# Nanobody design against putative metal-dependent hydrolase F7888_07520

Target sequence: MDHRYPIGTFEFEGEITNGVINDWIDQIEELPKLLREAVKELNNEQLDTPYRSGGWTVRQVIHHISDSHMNAYVRFKLALTEENPVIKPYDEGKWAELSDYTMPIDLSLSLLEALHSRLTNLLRSLNIEDTKKTFIHPDSGEVSIGLNIGIYAWHGRHHLAHITSLIKHKGW

Starting nanobody, numbered sequentially along the chain: QVQLVESGGALVQPGGSLRLSCAASGFTEVPGSMRWYRQAPGKEREWVAGMMISNGRISYEDSVKGRFTISRDDARNTVYLQMNSLKPEDTAVYYCNVMSIEEYWGQGTQVTVSS

Structure prediction before any mutation:
């Protein structure tokens, strides 16, 4: 098993239809509940276990999901309200070393629940023409709103799989 | 052990109807969503319909909207796909998918629409 990419990388070929987008939005909407369910029985020692050698702890992964999806939420709004804006990337590795990554996971789990509720309400309001609007990521180039929905549906499940793979491997 | 067993695939004439079933068992947690996918010969697998378990939200791919209906029987822990007004382009292997903490797939059931 590839511990860095337990569900592979995000790949999508073909036309991004309303049905595809609706499926991705549903995945985004369900993630916070699935994440909470996956970690609800973990104690602090388990939370402070790296998901792989040289990787983040489970605690860091959970806080990272919150930071990553907060940034994504802002990028969606910028792309909807500005003409092809350039977004600012962030150093996720350095963010994961800041002091708030040592805090209780419930803070980020609760934030994700509220954030994804607002995000999915916004995304469900979009027509197909809205999903063609774009932003520019300095490293990866032009990204459409439609593609970005799929990226973040995958991203949440990607990190959930880091946690669940560790739990399975440890027999917890 | 989680198991998904699809049934109901058959040969049917254009304009006909068919009902697929997916019986799910062995879950220790509440599933997030239950879905139907299909894969036609030489094509990529595509999403057809989905149901979120927590709130009952249902969604369909545009080409099947109005013709296909997803439903659930909680007593039998079974999800259905009612397919009406079938067309030759609906010919595919239909797969049940459960998205939970982990993702699970059934073995598939063949639907053939031909005169």

Nothing here is measured: all structures and binding outcomes are computed predictions.

## 1. S33→V

The S33→V mutant, altered in CDR1, should bind far more tightly than the starting design. Serine hydrogen-bonds to target E30, whereas valine rests against target D26. Binder R35 loses its salt bridge to target E30, while binder S54 gains hydrogen bonds to target E30 and K33. A small nonpolar group probably fits this stretch of helix better. The mutant becomes the running best.

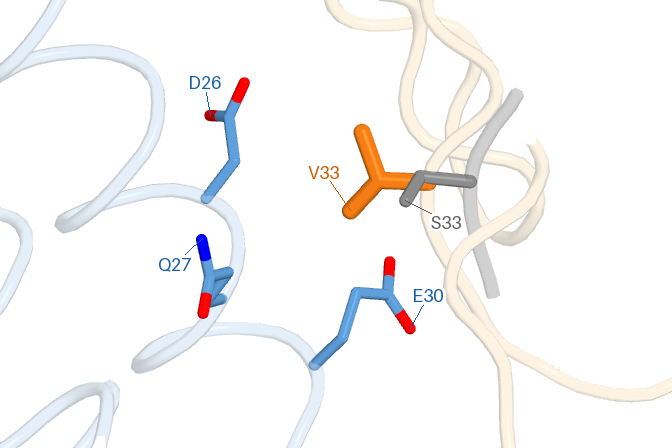
S33→V near target D26, Q27 and E30, with the old side chain gray, the new one orange and target residues blue. Each close-up shows one of several predicted models, with close polar atoms joined by dashes; some don't hold up in repeat predictions, and the text doesn't count them.

## 2. S100→G

The predicted binding outcome for S100→G in CDR3, compared with the running best, is a wash. Both residues hydrogen-bond to target R157 through their backbone, so the serine side chain appears dispensable. The running best stays.

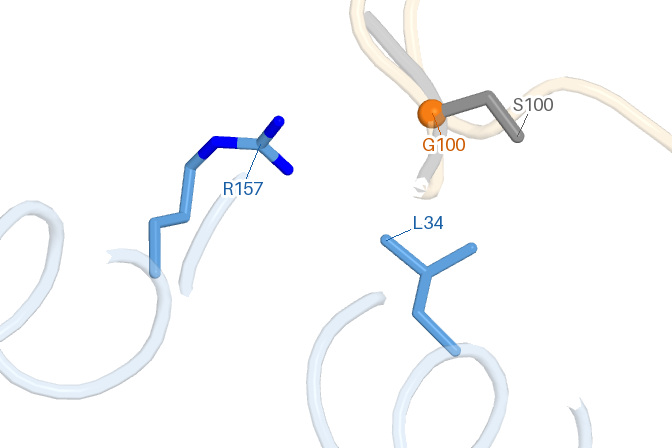
S100→G near target L34 and R157.

## 3. G32→E, R35→Y, S54→A

With G32→E and R35→Y in CDR1 and S54→A in CDR2, the modelled grip is far looser than before. No reliable pose emerges, so only the old contacts offer clues. Tyrosine cannot reproduce binder R35's salt bridge to target D23, alanine cannot make binder S54's side-chain hydrogen bonds, and glutamate adds negative charge near target E30. Any of these could contribute, and none is kept.

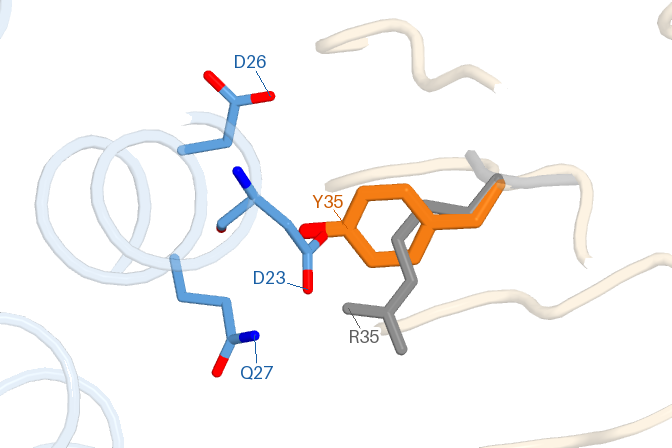
R35→Y, laid onto the earlier design's pose, with target D23, D26 and Q27.

## 4. V30→H, I101→E

Modelling V30→H in CDR1 with I101→E in CDR3 suggests poorer binding. Valine leans on target E37, but histidine finds no lasting contact. Isoleucine sits against target E37, A38 and T164, while glutamate only grazes that patch, and binder S100 loses its bond to target R157. A carboxylate plausibly suits this partly nonpolar, partly acidic surface poorly, though the two effects cannot be separated. Both replacements are dropped.

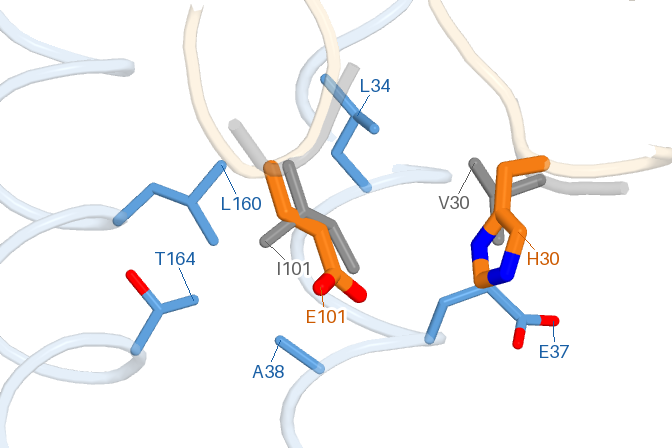
I101→E and V30→H near target L34, E37, A38, L160 and T164.

## 5. N55→K, S100→G, E102→Y

Combining N55→K in CDR2 with S100→G and E102→Y in CDR3 should give tighter binding than the running best. Asparagine hardly reaches target E29, whereas lysine lies along it and forms a salt bridge. Tyrosine trades a salt bridge with target K168 for packing against target T164, and binder R57 gains a salt bridge to target D26. Glycine keeps the backbone bond and was neutral alone, so the benefit probably comes from one or both of the others. All three carry forward.

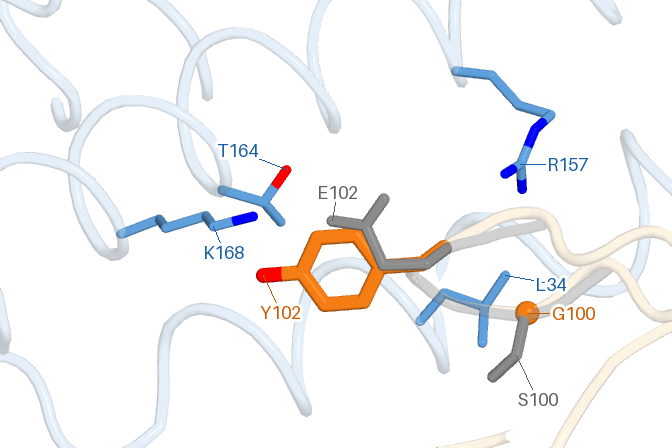
E102→Y and S100→G near target L34, R157, T164 and K168.

## 6. P31→I, M99→L

For P31→I in CDR1 with M99→L in CDR3, the computed outcome against the running best is a gain. Isoleucine, like proline, only brushes the target, and leucine keeps methionine's contacts with target Q27 and R157. Elsewhere, binder V30 settles against target L34 and E37, and binder Y102 hydrogen-bonds to the backbone of target T164, while several other contacts disappear. The loops may be seated better, but the contacts give no clear explanation. Both replacements are kept.

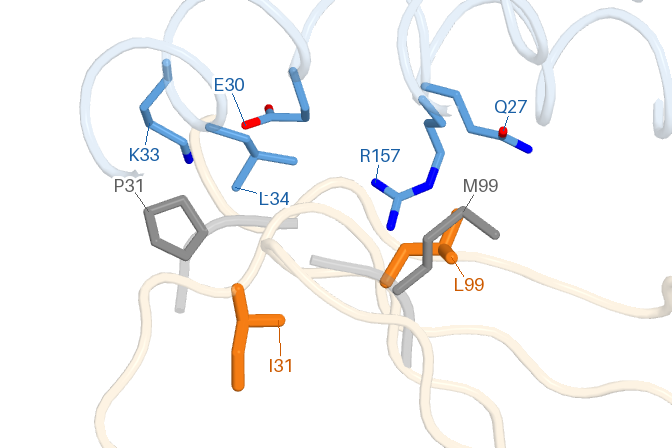
M99→L and P31→I near target Q27, E30, K33, L34 and R157.

## 7. S54→P, R57→S, L99→T

With S54→P and R57→S in CDR2 and L99→T in CDR3, the predicted grip is much looser, and the binder cannot be placed with confidence. In the running best, binder S54 hydrogen-bonds to target E30, and binder L99 covers target Q27 and R157. Binder R57 forms a salt bridge with target E29 while lying against the like-charged target R124. Disturbing three contact points together may be too much. The mutant is discarded.

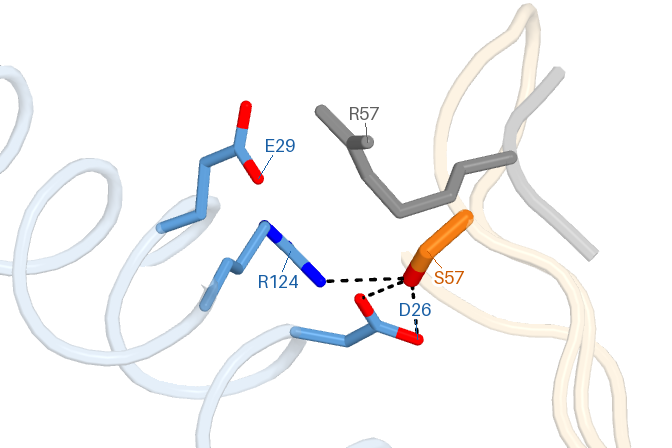
R57→S near target D26, E29 and R124.

## 8. I31→L, S54→L

Modelling I31→L in CDR1 with S54→L in CDR2 suggests essentially unchanged binding. Binder L31 reaches target L34 and E37, which binder V30 now leaves. Binder L54 gives up serine's hydrogen bond to target E30 and rests on target K33. These exchanges seem to balance, implying that the serine's bond is replaceable. The running best stays.

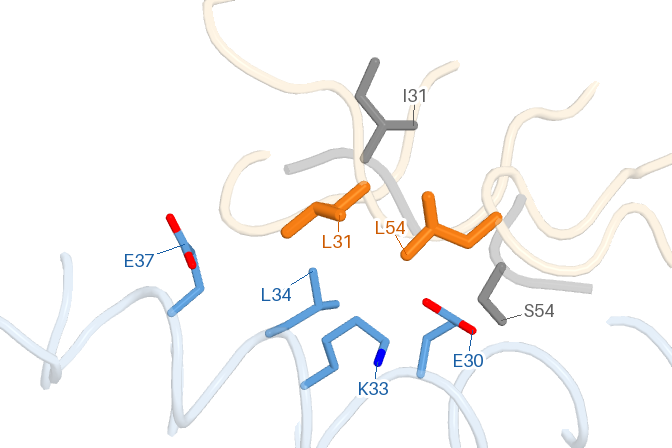
I31→L and S54→L near target E30, K33, L34 and E37.

## 9. V30→D, G32→K, V33→Y

The CDR1 mutant carrying V30→D, G32→K and V33→Y should bind far less tightly than the running best. Aspartate loses valine's contacts with target K33, L34 and E37, and lysine finds no stable partner. Tyrosine keeps the contact with target D26 and adds a hydrogen bond to target D23, but binder Y102 loses its bond to target T164. Lost nonpolar packing and extra bulk may both hurt. None is retained.

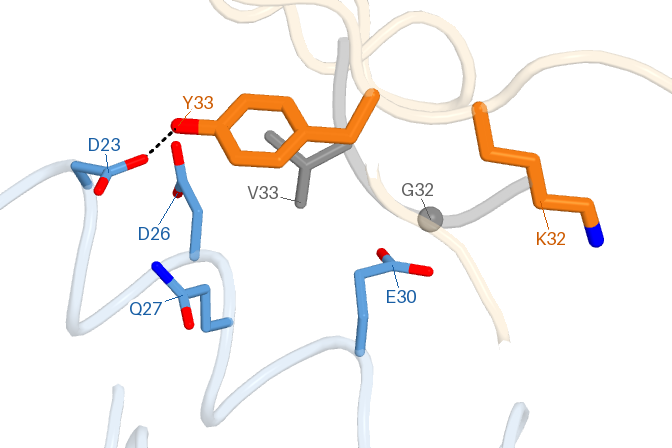
V33→Y and G32→K near target D23, D26, Q27 and E30.

## 10. M52→T

Relative to the running best, the expected outcome for M52→T in CDR2 is a loss. Methionine spans target D26, E29 and E30, while the shorter threonine misses E29. Binder E61 also loses its hold on target T17. This site seems to need a longer nonpolar side chain to cover the carbon portions of all three acids. Methionine stays.

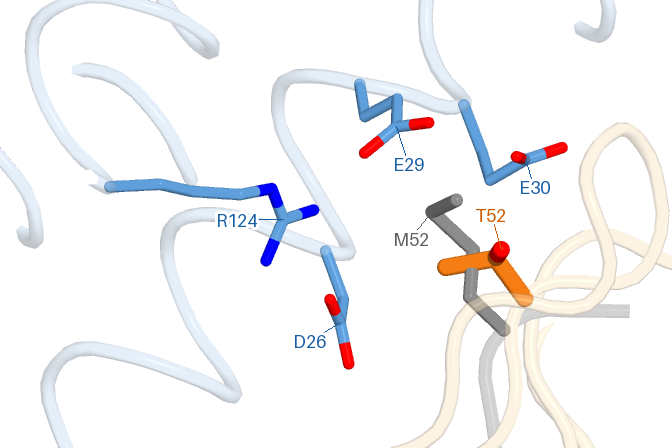
M52→T near target D26, E29, E30 and R124.

## 11. G32→R, R57→H

With G32→R in CDR1 and R57→H in CDR2, the computed grip is looser than before. Where glycine makes only slight contact, arginine forms a salt bridge with target E30, but it also sits near the positive target K33, and binder V30 loses its packing. Histidine hydrogen-bonds to target R124 and relieves the like-charge pairing there, yet forfeits the salt bridge to target E29. The new bonds apparently fail to cover these costs. Neither replacement is kept.

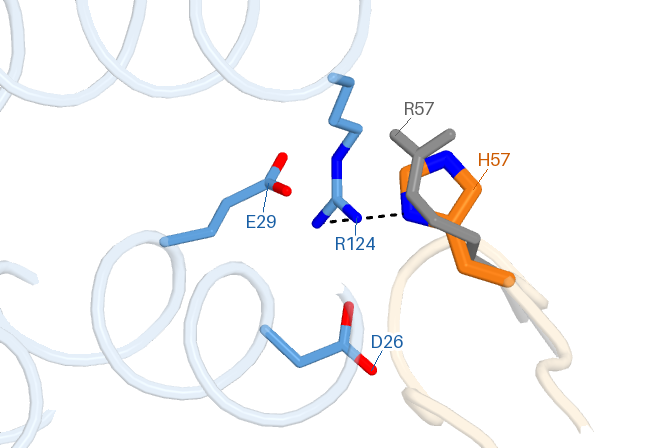
R57→H near target D26, E29 and R124.

## 12. L99→I, G100→D, Y102→S

Modelling L99→I, G100→D and Y102→S together in CDR3 suggests much poorer binding. Isoleucine keeps target R157 but loses Q27, aspartate lacks glycine's backbone bond to target R157, and serine abandons tyrosine's contacts with target T164. Binder V30 also comes away. The combined weakening along the loop is the likely cause, and the running best stays.

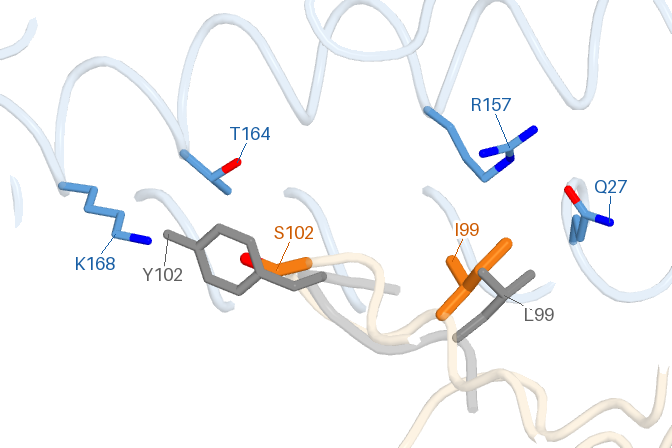
L99→I and Y102→S near target Q27, R157, T164 and K168.

## 13. L99→T, I101→L, E103→I

The CDR3 mutant with L99→T, I101→L and E103→I should bind much less tightly than the running best. Threonine loses the contact with target Q27. Leucine preserves isoleucine's contacts and adds target L34, while binder position 103 remains peripheral. Position 99 is a reasonable suspect, but such modest contact changes hardly explain the size of the drop. All three are dropped.

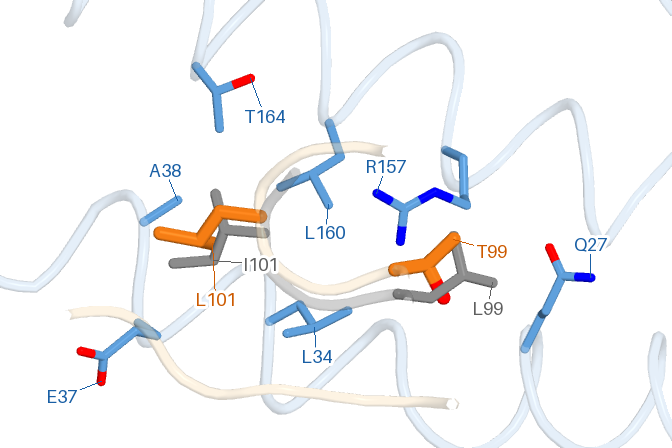
I101→L and L99→T near target Q27, L34, E37, A38, R157, L160 and T164.

## 14. E29→L, M34→L, M52→L

For E29→L and M34→L in the binder's CDR1 with M52→L in CDR2, the predicted outcome against the running best is a gain. Binder positions 29 and 34 make no lasting target contact before or after, and binder L52 matches methionine's reach across target D26, E29 and E30. Binder I31 takes over from V30 against target K33, L34 and E37. CDR1 may adopt a better shape, though no single replacement can be credited. All three carry forward.

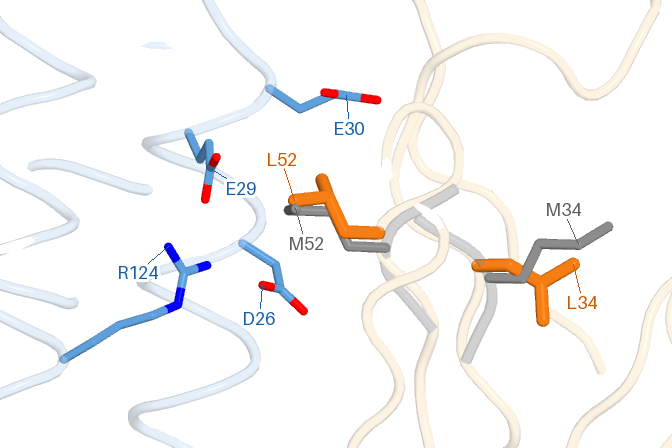
Binder M52→L and M34→L, with target D26, E29, E30 and R124.

## 15. L52→P, S54→E

With L52→P and S54→E in CDR2, the modelled grip is looser than before. Proline, like threonine earlier, fails to reach target E29. Glutamate forms a salt bridge with target K33, but replaces serine's hydrogen bonds to target E30 with likely charge repulsion. Binder Y102 also loses its bond to target T164. Neither replacement is kept.

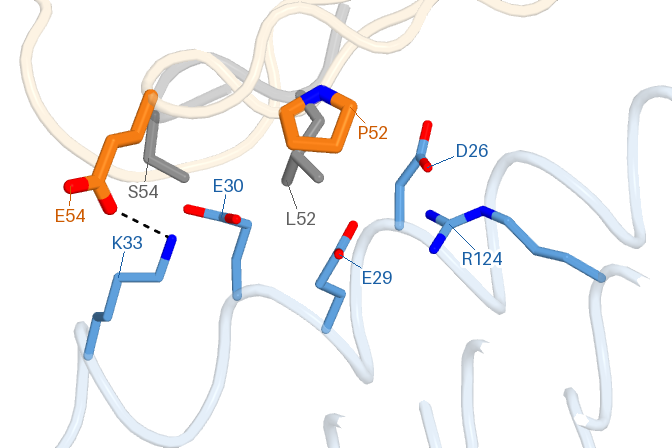
L52→P and S54→E near target D26, E29, E30, K33 and R124.

## Final design

Mutant 14 is the best overall and is predicted to bind far more tightly than the start. It carries E29→L, P31→I, S33→V, M34→L, M52→L, N55→K, M99→L, S100→G and E102→Y.

Final sequence: QVQLVESGGALVQPGGSLRLSCAASGFTLVIGVLRWYRQAPGKEREWVAGMLISKGRISYEDSVKGRFTISRDDARNTVYLQMNSLKPEDTAVYYCNVLGIYEYWGQGTQVTVSS

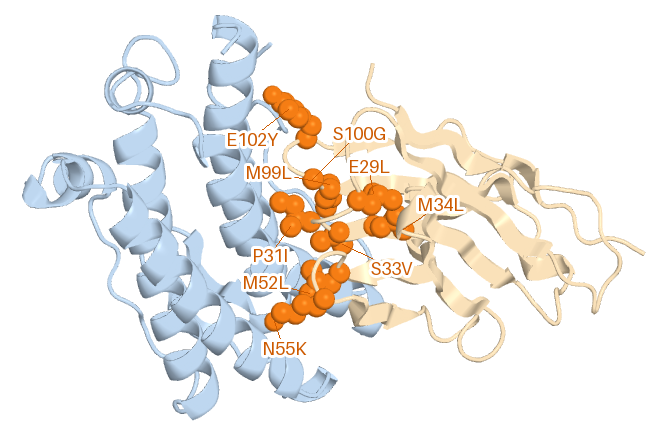
The final complex, with the target pale blue, the binder pale orange and side chains that differ from the start as orange spheres.

## What the target wants

The predictions favor nonpolar packing along the target's acidic helix, supported by positive charges. Binder V33 rests on target D26 and Q27, leucine or methionine at 52 spans target D26, E29 and E30, and binder W47 covers target G19 and D23. Binder R35 pairs with target D23, and binder K55 and R57 with target E29. An aliphatic residue at binder 30 or 31 covers target K33, L34 and E37. At binder 54, serine's hydrogen bonding appears exchangeable for leucine's packing.

In CDR3, the models favor leucine at 99 against target Q27 and R157, glycine or serine at 100 with a backbone bond to target R157, isoleucine at 101 near target A38, and tyrosine at 102 against target T164.

The predictions disfavor shortening binder 52 to threonine. On weaker evidence from combined replacements, they also argue against large charged residues at binder 32, acids at 30, 54, 100 or 101, threonine or isoleucine at 99, and removing R35 or R57.